How does a small antibody grip a surface that mixes grease with charge? The target here, a CoA-binding protein from Thermoplasmata, offers helices bearing hydrophobic side chains, right beside loops rich in arginine, glutamate and exposed backbone. A binder has to cover the former without stranding polar groups that were content in water. All the structures and binding outcomes that follow come from computation, not measurement.

Here is the target: MRIMLIKNEDKILKIAKNAKNVAVVGISENKERASYQISQQIKDRYNLFMVNPRYYGKEILGKKVYASLKDIEEKIDIVNVFRNPKFIEEILREAVEINAKVVWLQPGSENMELIEKYKDKIDIIYNSCLGVVSKMIK

And here is our starting nanobody: QVQLQESGGGLVQPGGSLRLSCAASGSTIYIFRMGWYRQAPGKQRELVAAINSLDNINYADSVKGRFTISRDNAKNTVYLQMNSLKPEDTAVYYCTALTMFGEPNYWGQGTQVTVSS

The two are predicted to dock like this:
């Protein structure tokens, strides 16, 4: 039996501390959006890979925007998700396909039915904000 | 979806203090940023103060050192402590909230603050 839901604060901190490559799914060019502001705060700690088919071909925070997780050649440690719960299943499927280490559902992105469905296929963090957690490292 | 309830406005003499409160209700949507804008008669709406869930705070220059914003994340409530009030602080103060997904900003109906002798 494998427990894929990560709720332990010490384990969450270790994941955030050890990660290097973070995909930001649902990145917005609107500087007032949480996806932009959180990415701006963490960009010096992580190598960010921006993902949003809406902004494919643009640059956000100096990084090109990918259409899909599957287009990223680098190994992804954290898939950081800023999306409506109705639209996260494709993201979960793609994260499993690329063998990402963890999917981090930003607060409000969680869908409990989908979390239950995917918890045995990939590690999932929810009810936690990477922006907040990363401030606690050091 | 999200409803914002302001309280704490009123009439105060110059140099006085007021504390505004704003509670967000009726939503399971995570609120990333809360804050206050104000609008004086005949002027454009301007930012007063905002705080996000990362504890980043932004103040308008005109209120720095006099106003303090704080947030109770458990209650989805933001407070604005306004000290050393001046007649130019007279305005309708609007609570605002921005959700995690970039839904349009939510706005309260406003509360009047009047600083006059």
């Amino acid at each position: 039996m494998r427990i894929m839901l990560i709720k332990n604060e010490d384990k969450i901190l270790k994941i955030a501390k050890n990660a290097k490559n973070v995909a930001v799914v649902g990145i917005s060019e609107n500087k007032e959006r949480a996806s932009y502001q959180i990415s701006q705060q963490i960009k010096d700690r992580y190598n960010l890979f921006m993902v949003n088919p809406r902004y494919y071909g643009k640059e956000i925070l100096g990084k090109k925007v990918y259409a899909s997780l599957k287009d990223i050649e680098e190994k992804i440690d954290i898939v950081n998700v800023f999306r409506n719960p109705k639209f996260i299943e494709e993201i979960l499927r793609e994260a499993v396909e690329i063998n990402a280490k963890v999917v981090w559902l930003q607060p409000g992105s969680e869908n409990m039915e989908l979390i239950e469905k995917y918890k045995d296929k990939i590690d999932i963090i929810y009810n936690s904000c990477l922006g907040v957690v990363s401030k606690m490292i050091k | 979806q999200v409803q914002l309830q302001e309280s704490g406005g009123g009439l105060v003499q110059p140099g006085g203090s007021l504390r505004l409160s704003c509670a967000a209700s009726g939503s399971t949507i995570y609120i990333f940023r809360m804050g206050w804008y104000r609008q004086a008669p005949g002027k454009q709406r301007e930012l007063v103060a905002a705080i996000n869930s990362l504890d980043n705070i932004n103040y308008a220059d005109s209120v720095k050192g006099r106003f303090t914003i704080s947030r109770d994340n458990a209650k989805n409530t933001v407070y604005l402590q306004m000290n050393s009030l001046k007649p130019e602080d007279t305005a309708v103060y609007y609570c605002t909230a921005l959700t995690m997904f970039g839904e349009p900003n939510y706005w309260g109906q406003g509360t009047q603050v009047t600083v006059s002798s």

Residues are numbered sequentially along each chain, not by an antibody scheme. In the starting model, the binder's CDR1 lays Phe32 against target Ala34, Gln37 and Ile38. CDR2 sets Leu54 among target Ile38, Gln41, Gly131 and Val132, while CDR3 reaches across to the loops. Each trial edits the best design so far, which we call the reference.

## Trial 1: Position 103

We begin with E103D, and it comes out far behind in the prediction. Binder Glu103, in CDR3, only brushes target Arg33. Aspartate keeps the charge and is one methylene shorter, yet the model can no longer place the binder reliably. So light a contact does not explain that loss.

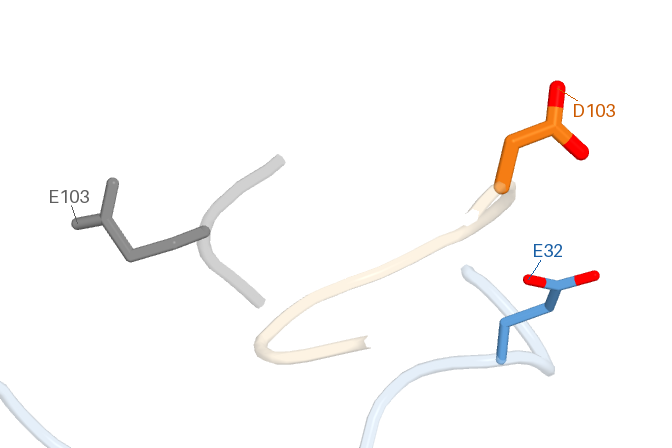
E103D overlaid on the earlier pose near target Glu32, with the old side chain gray, the new one orange and the target blue. Each close-up shows one of several predicted models, with close polar atoms joined by dashes; the discussion ignores those that don't recur across predictions.

## Trial 2: CDR1 and CDR3

Y30S, T99L, F101I and E103D together make a much poorer predicted binder, with no dependable placement. Two aromatic rings go: binder Tyr30 rests on target Pro107, and Phe101 on target Phe82, Arg83, Asn84 and Gly108. Thr99 has no lasting partner. Lost packing may matter, but E103D is already damaging alone.

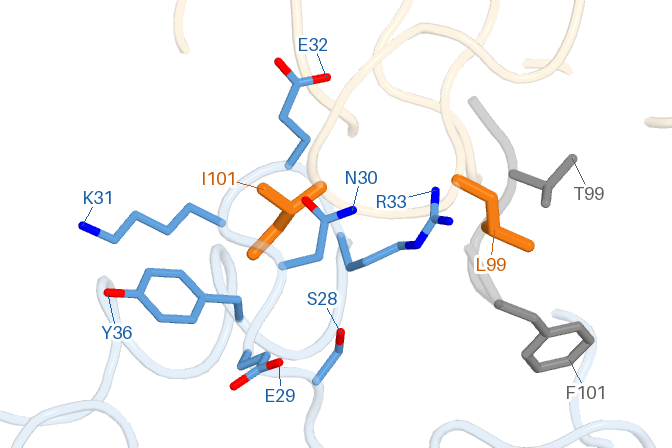
F101I and T99L overlaid on the earlier pose, by target Glu32, Arg33 and Tyr36.

## Trial 3: Position 105

N105D is predicted to be strongly deleterious. Binder Asn105, in CDR3, makes no persistent target contact, but exchanging its amide for a carboxylate leaves the complex unresolved. The added charge might be responsible; the contacts cannot tell us.

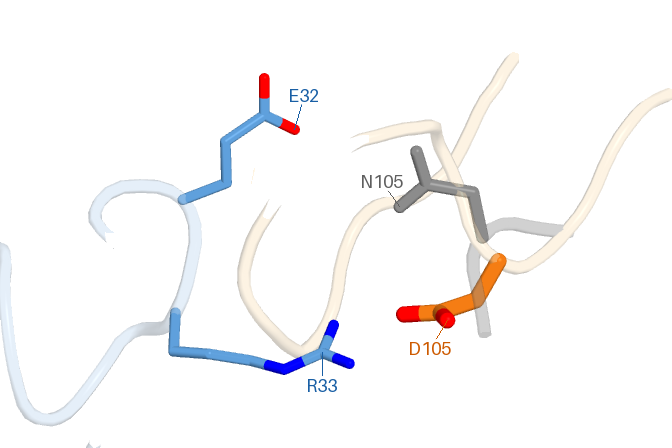
N105D overlaid on the earlier pose, near target Glu32 and Arg33.

## Trial 4: Positions 98 and 101

With L98K and F101V, the variant scores below the reference. Binder Leu98 lies against target Glu32, so you might expect lysine to form a salt bridge. No trustworthy arrangement emerges to show one. Valine also gives up most of Phe101's reach, and we cannot separate the two effects.

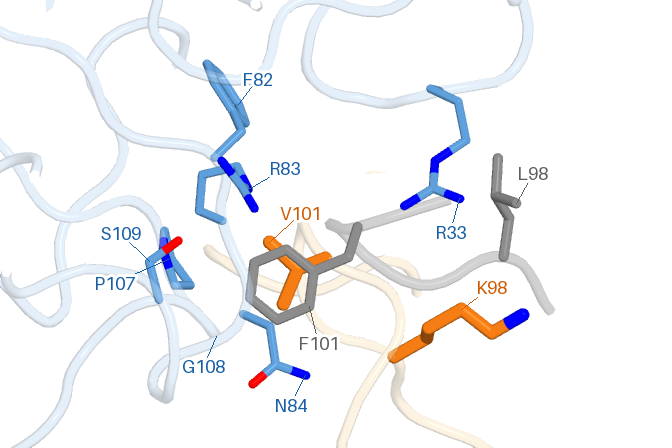
F101V and L98K, with target Arg33, Phe82, Arg83 and Gly108.

## Trial 5: Position 101

Now take F101N, which is predicted to bind better. The binder trades a ring spread over four target residues for a small amide that touches target Gly108 and hydrogen-bonds to its backbone. Elsewhere, binder Tyr30 gains contact with Gly108, and Glu103 gains a hydrogen bond to target Asn84. Satisfying exposed backbone is plausibly worth more here than broad coverage. This becomes the reference.

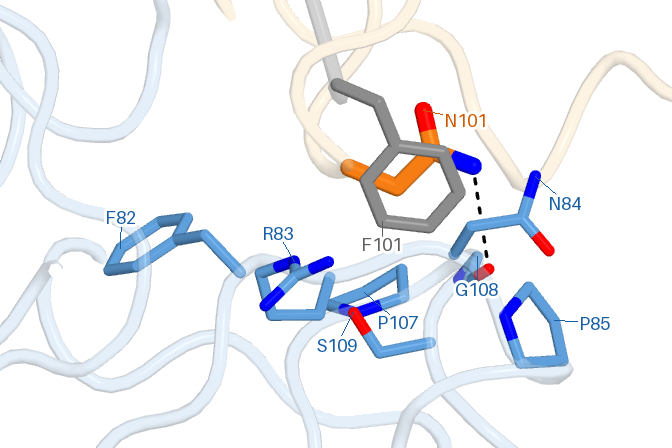
F101N among target Phe82, Arg83, Asn84 and Gly108.

## Trial 6: Position 100

M100F falls far behind in the prediction. In the reference, binder Met100 nestles against target Ala34, Pro107 and Cys129. Phenylalanine is also hydrophobic, but no convincing complex forms. Perhaps the loop, with its present neighbours, cannot seat a rigid ring where a flexible chain fits.

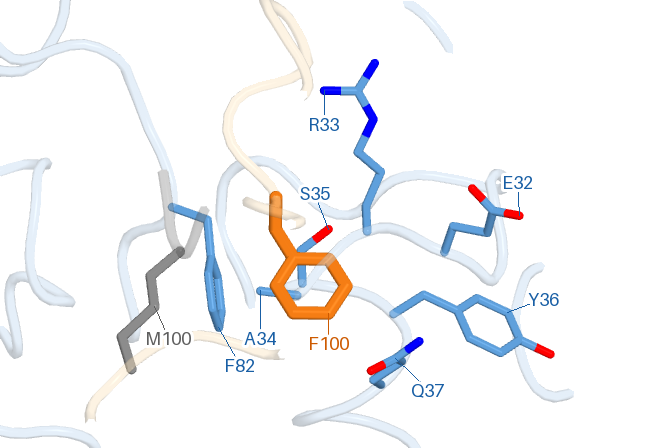
M100F overlaid on the earlier pose, near target Arg33, Ala34 and Phe82.

## Trial 7: CDR2 and position 102

The set S53M, L54V, D55E and G102Q is predicted to bind much worse, and its orientation is uncertain. Binder Ser53, Asp55 and Gly102 only graze the target. Leu54, however, fills a helical patch and hydrogen-bonds through its backbone to target Lys135. Shorter valine may underfill that patch, though any of the three enlarged side chains could also interfere.

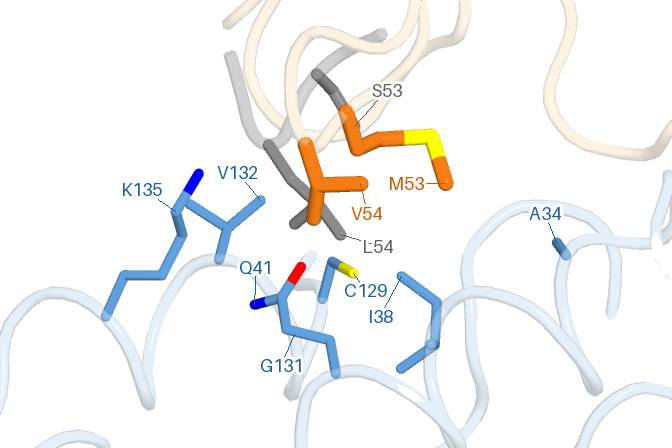
L54V and S53M beside target Ile38, Gln41, Val132 and Lys135.

## Trial 8: Positions 100 and 101

Pairing M100F with N101V scores far below the reference. The binder loses both Met100's fit against target Pro107 and the amide that bonds to target Gly108. Making both neighbours hydrophobic does not restore a credible complex.

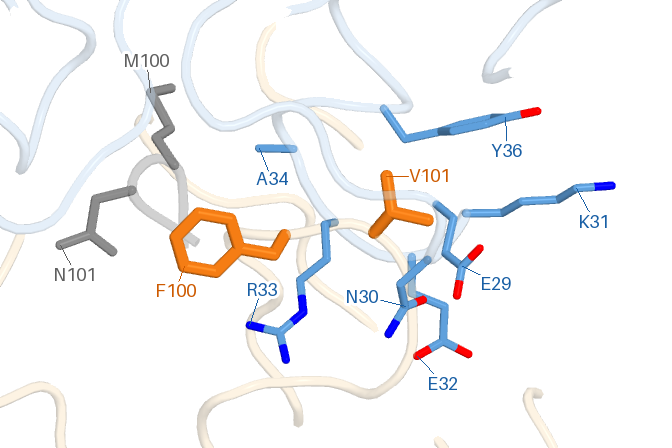
M100F and N101V overlaid on the earlier pose, near target Glu32, Arg33 and Ala34.

## Trial 9: Position 101

On its own, N101V is a far poorer predicted binder, with no settled position on the target. Valine is close to asparagine in size, but its side chain cannot hydrogen-bond to target Gly108. It seems to offer neither asparagine's polar contact nor the original phenylalanine's broad packing.

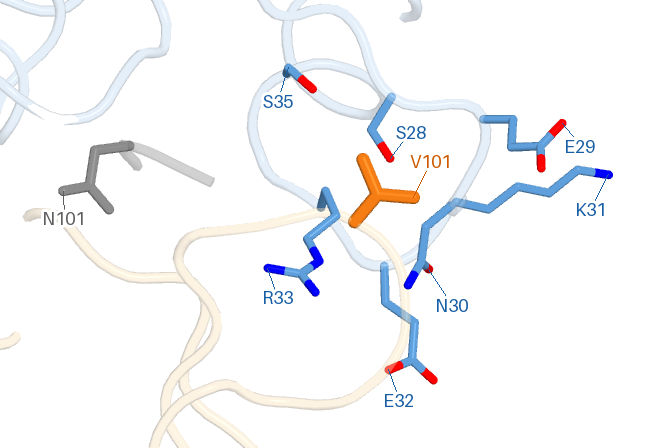
N101V overlaid on the earlier pose, near target Lys31, Glu32 and Arg33.

## Trial 10: All three loops

F32V, N52D, L98F and E103G are, as a group, predicted to be highly deleterious. On the binder, valine shrinks Phe32's cover of the target helix, aspartate brings charge near target Gln37, and phenylalanine adds bulk by target Glu32. Glycine removes the side chain bonded to target Asn84. The docking becomes unreliable, with no single culprit identifiable.

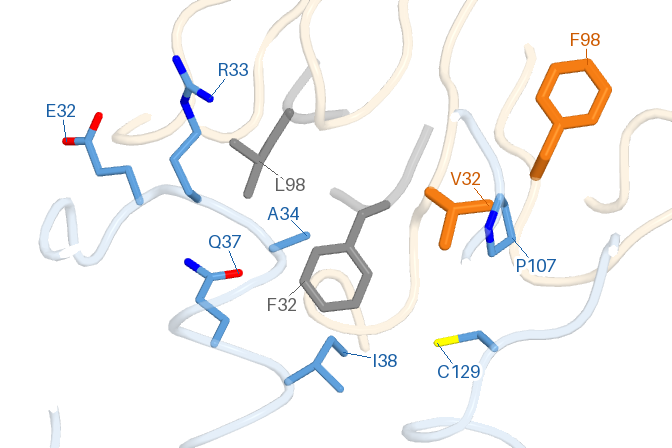
F32V and L98F, with target Glu32, Ala34, Gln37 and Ile38.

## Trial 11: CDR1 and position 55

Next come I29V, F32Y, R33N and D55N, and the variant lands well behind in the prediction, without a clear binding mode. Binder Ile29, Arg33 and Asp55 make only glancing contacts. Tyrosine adds a hydroxyl to the ring lying on target Ala34 and Ile38, and burying it unpaired could be costly. That remains a conjecture among four edits.

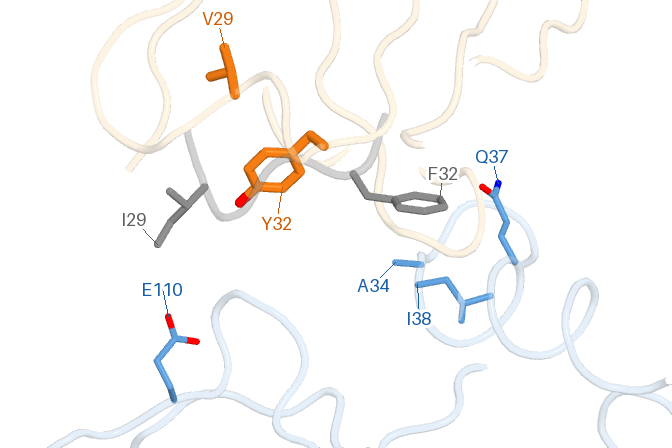
F32Y and I29V overlaid on the earlier pose, by target Ala34, Gln37 and Ile38.

## Trial 12: Positions 98 and 103

L98D with E103D is predicted to bind far worse, and the model finds no firm placement. Binder Leu98 leans on target Glu32 and Arg33, so aspartate sacrifices packing and may be repelled by the glutamate. Meanwhile, binder residue 103, hydrogen-bonded to target Arg33 and Asn84, gets shorter. Either edit could contribute.

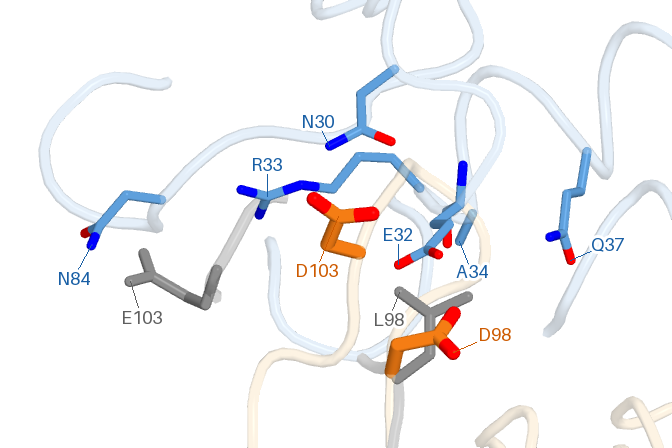
L98D and E103D overlaid on the earlier pose, near target Glu32, Arg33 and Asn84.

## Trial 13: Positions 30 and 100

Y30V plus M100F yields a much poorer predicted binder. Valine removes the binder ring touching target Gly108, and the complex remains ill defined. Evidently this trim in CDR1 is not enough to accommodate Phe100.

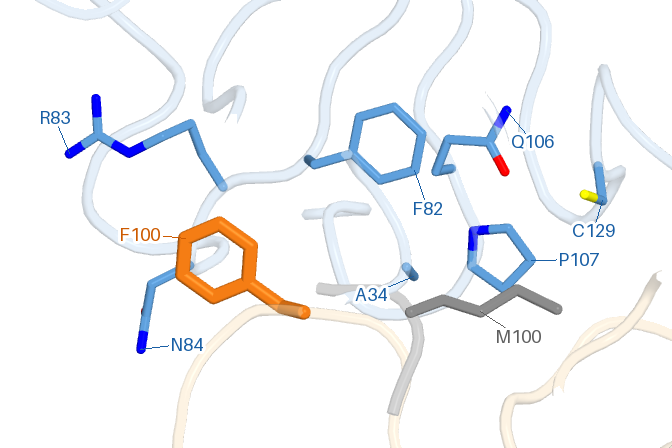
M100F among target Ala34, Gln106, Pro107 and Cys129.

## Trial 14: Positions 100 and 105

Combine M100F with N105D, and the design scores far below the reference. One edit alters the binder's packing against target Pro107 and Cys129; the other adds charge where there is no stable contact. Each has been unfavourable alone, and together they again give no reliable structure.

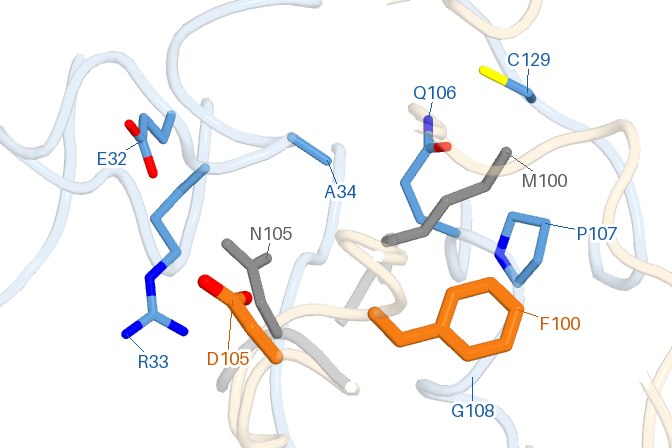
M100F and N105D overlaid on the earlier pose, near target Arg33, Pro107 and Cys129.

## Trial 15: Positions 29, 57, 100 and 103

I29S, I57T, M100F and E103D come out far ahead in the prediction. Binder Phe100 keeps methionine's contacts with target Pro107 and Cys129, and reaches Ile38 instead of Ala34. Asp103 retains the backbone hydrogen bond to target Arg33 and the bond to Asn84. Ser29 just skims target Pro107, as isoleucine did, and Thr57 stays clear of the interface.

Notice that M100F and E103D have each been strongly unfavourable alone. They may suit each other, or replacing two isoleucines with small polar residues may help the loops settle. Nothing isolates the cause, and all four edits pass into the new reference.

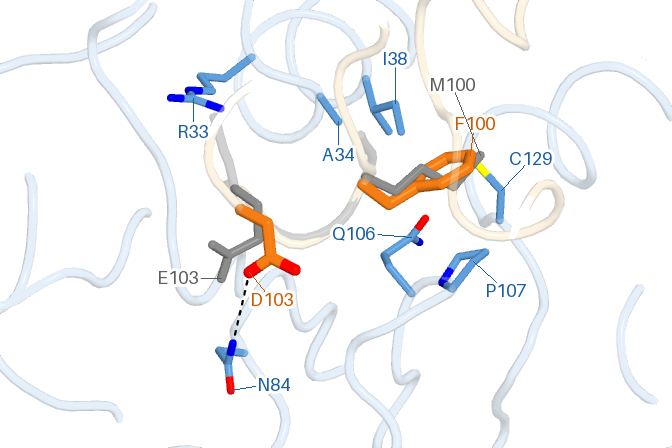
M100F and E103D, with target Arg33, Ile38, Asn84, Pro107 and Cys129.

## Trial 16: CDR1 and position 101

Y30V, F32I, R33G and N101D are predicted to be severely deleterious, leaving the binder without a definite seat. In this reference, binder Tyr30 hydrogen-bonds to target Glu110, and binder Arg33 forms a salt bridge with target Glu32. The edits remove those groups, along with Phe32's ring. Aspartate at 101, unlike asparagine, cannot donate a side-chain hydrogen bond, which may hurt beside target Gly108.

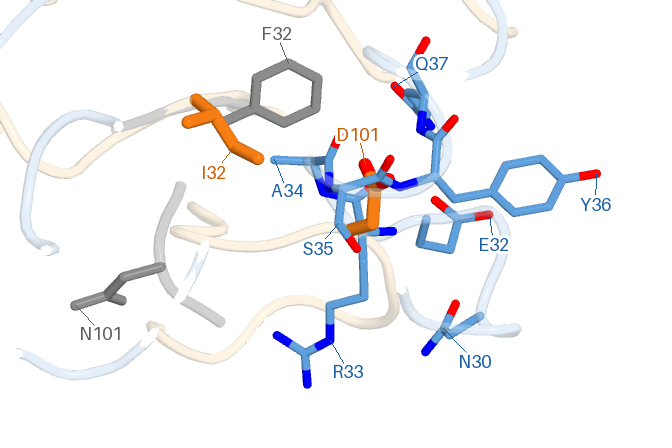
N101D and F32I overlaid on the earlier pose, near target Glu32, Ala34 and Gln37.

## Trial 17: Position 29 and CDR3

With S29I, F100M, N101Y and D103E, the design is predicted to bind much worse. Three edits restore original binder residues, while tyrosine replaces the compact amide against target Arg83 and Gly108. No well-defined complex results. Undoing much of the previous gain probably matters, so we cannot blame tyrosine alone.

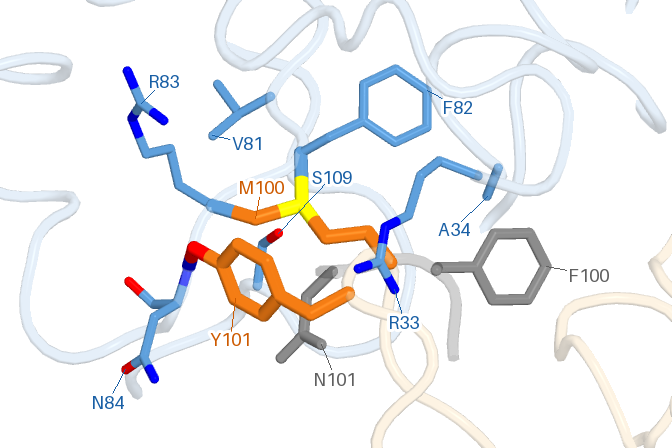
F100M and N101Y, with target Ala34, Phe82, Arg83 and Asn84.

## Trial 18: Positions 30 and 33

Y30N with R33A is predicted to be beneficial. Binder Asn30 still touches target Gly108, but gives up tyrosine's contacts with Pro107 and Glu110. Binder Ala33 loses the salt bridge to target Glu32. Fewer contacts do not explain a gain, although exposed polar pairs often barely repay the cost of shedding water. Both edits are carried forward.

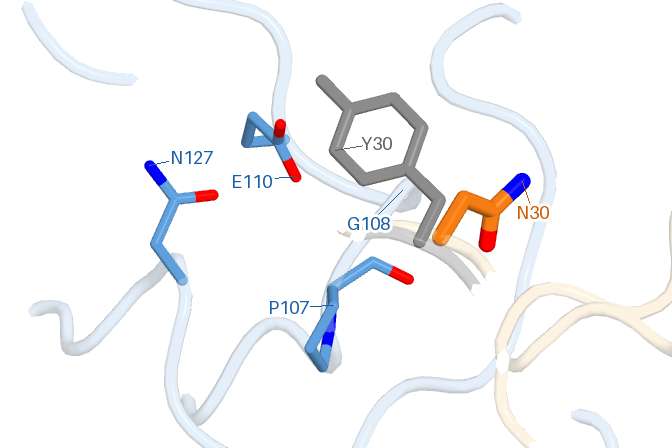
Y30N beside target Pro107, Gly108 and Glu110.

## What this target wants

That last design is the best overall, predicted to bind far better than the start and with a confidently modelled interface. It carries I29S, Y30N, R33A, I57T, M100F, F101N and E103D.

Its sequence is: QVQLQESGGGLVQPGGSLRLSCAASGSTSNIFAMGWYRQAPGKQRELVAAINSLDNTNYADSVKGRFTISRDNAKNTVYLQMNSLKPEDTAVYYCTALTFNGDPNYWGQGTQVTVSS

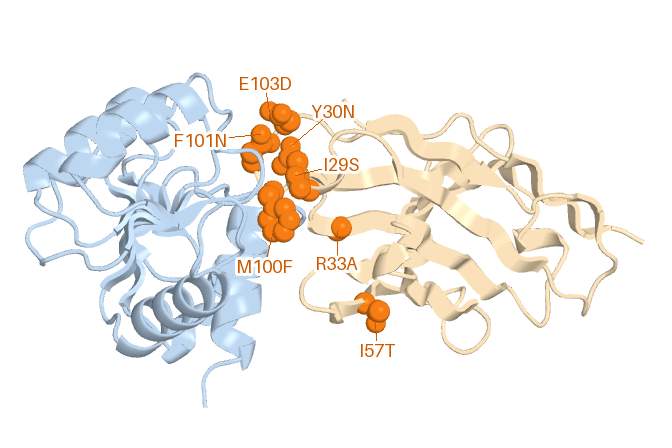
The whole final complex, with the target pale blue, the binder pale orange and side chains that differ from the start as orange spheres.

The predictions favor a hydrophobic centre around target Ile38, built from binder Phe32, Leu54 and Phe100. Phenylalanine at 100 earns its place only in company with the edits at 29, 57 and 103. Leu98 adds packing against target Glu32.

Around that centre, they favor short polar side chains. Binder Asn101 bonds to the backbone of target Gly108, Asp103 to Asn84, Asn105 to Arg33 and Asn52 to Gln37. Framework Tyr37 bonds to target Glu32. Binder positions 30 and 33 can be small, at least as the asparagine and alanine pair.

As for what to avoid, the clearest predicted penalties are valine at 101 and aspartate at 105. Replacing Phe32, Leu54 or Leu98 also fares poorly, though always alongside other edits. Above all, the predictions favor keeping the hydrophobic centre covered and the loop hydrogen bonds satisfied, with each side chain judged in the context of the rest of the design.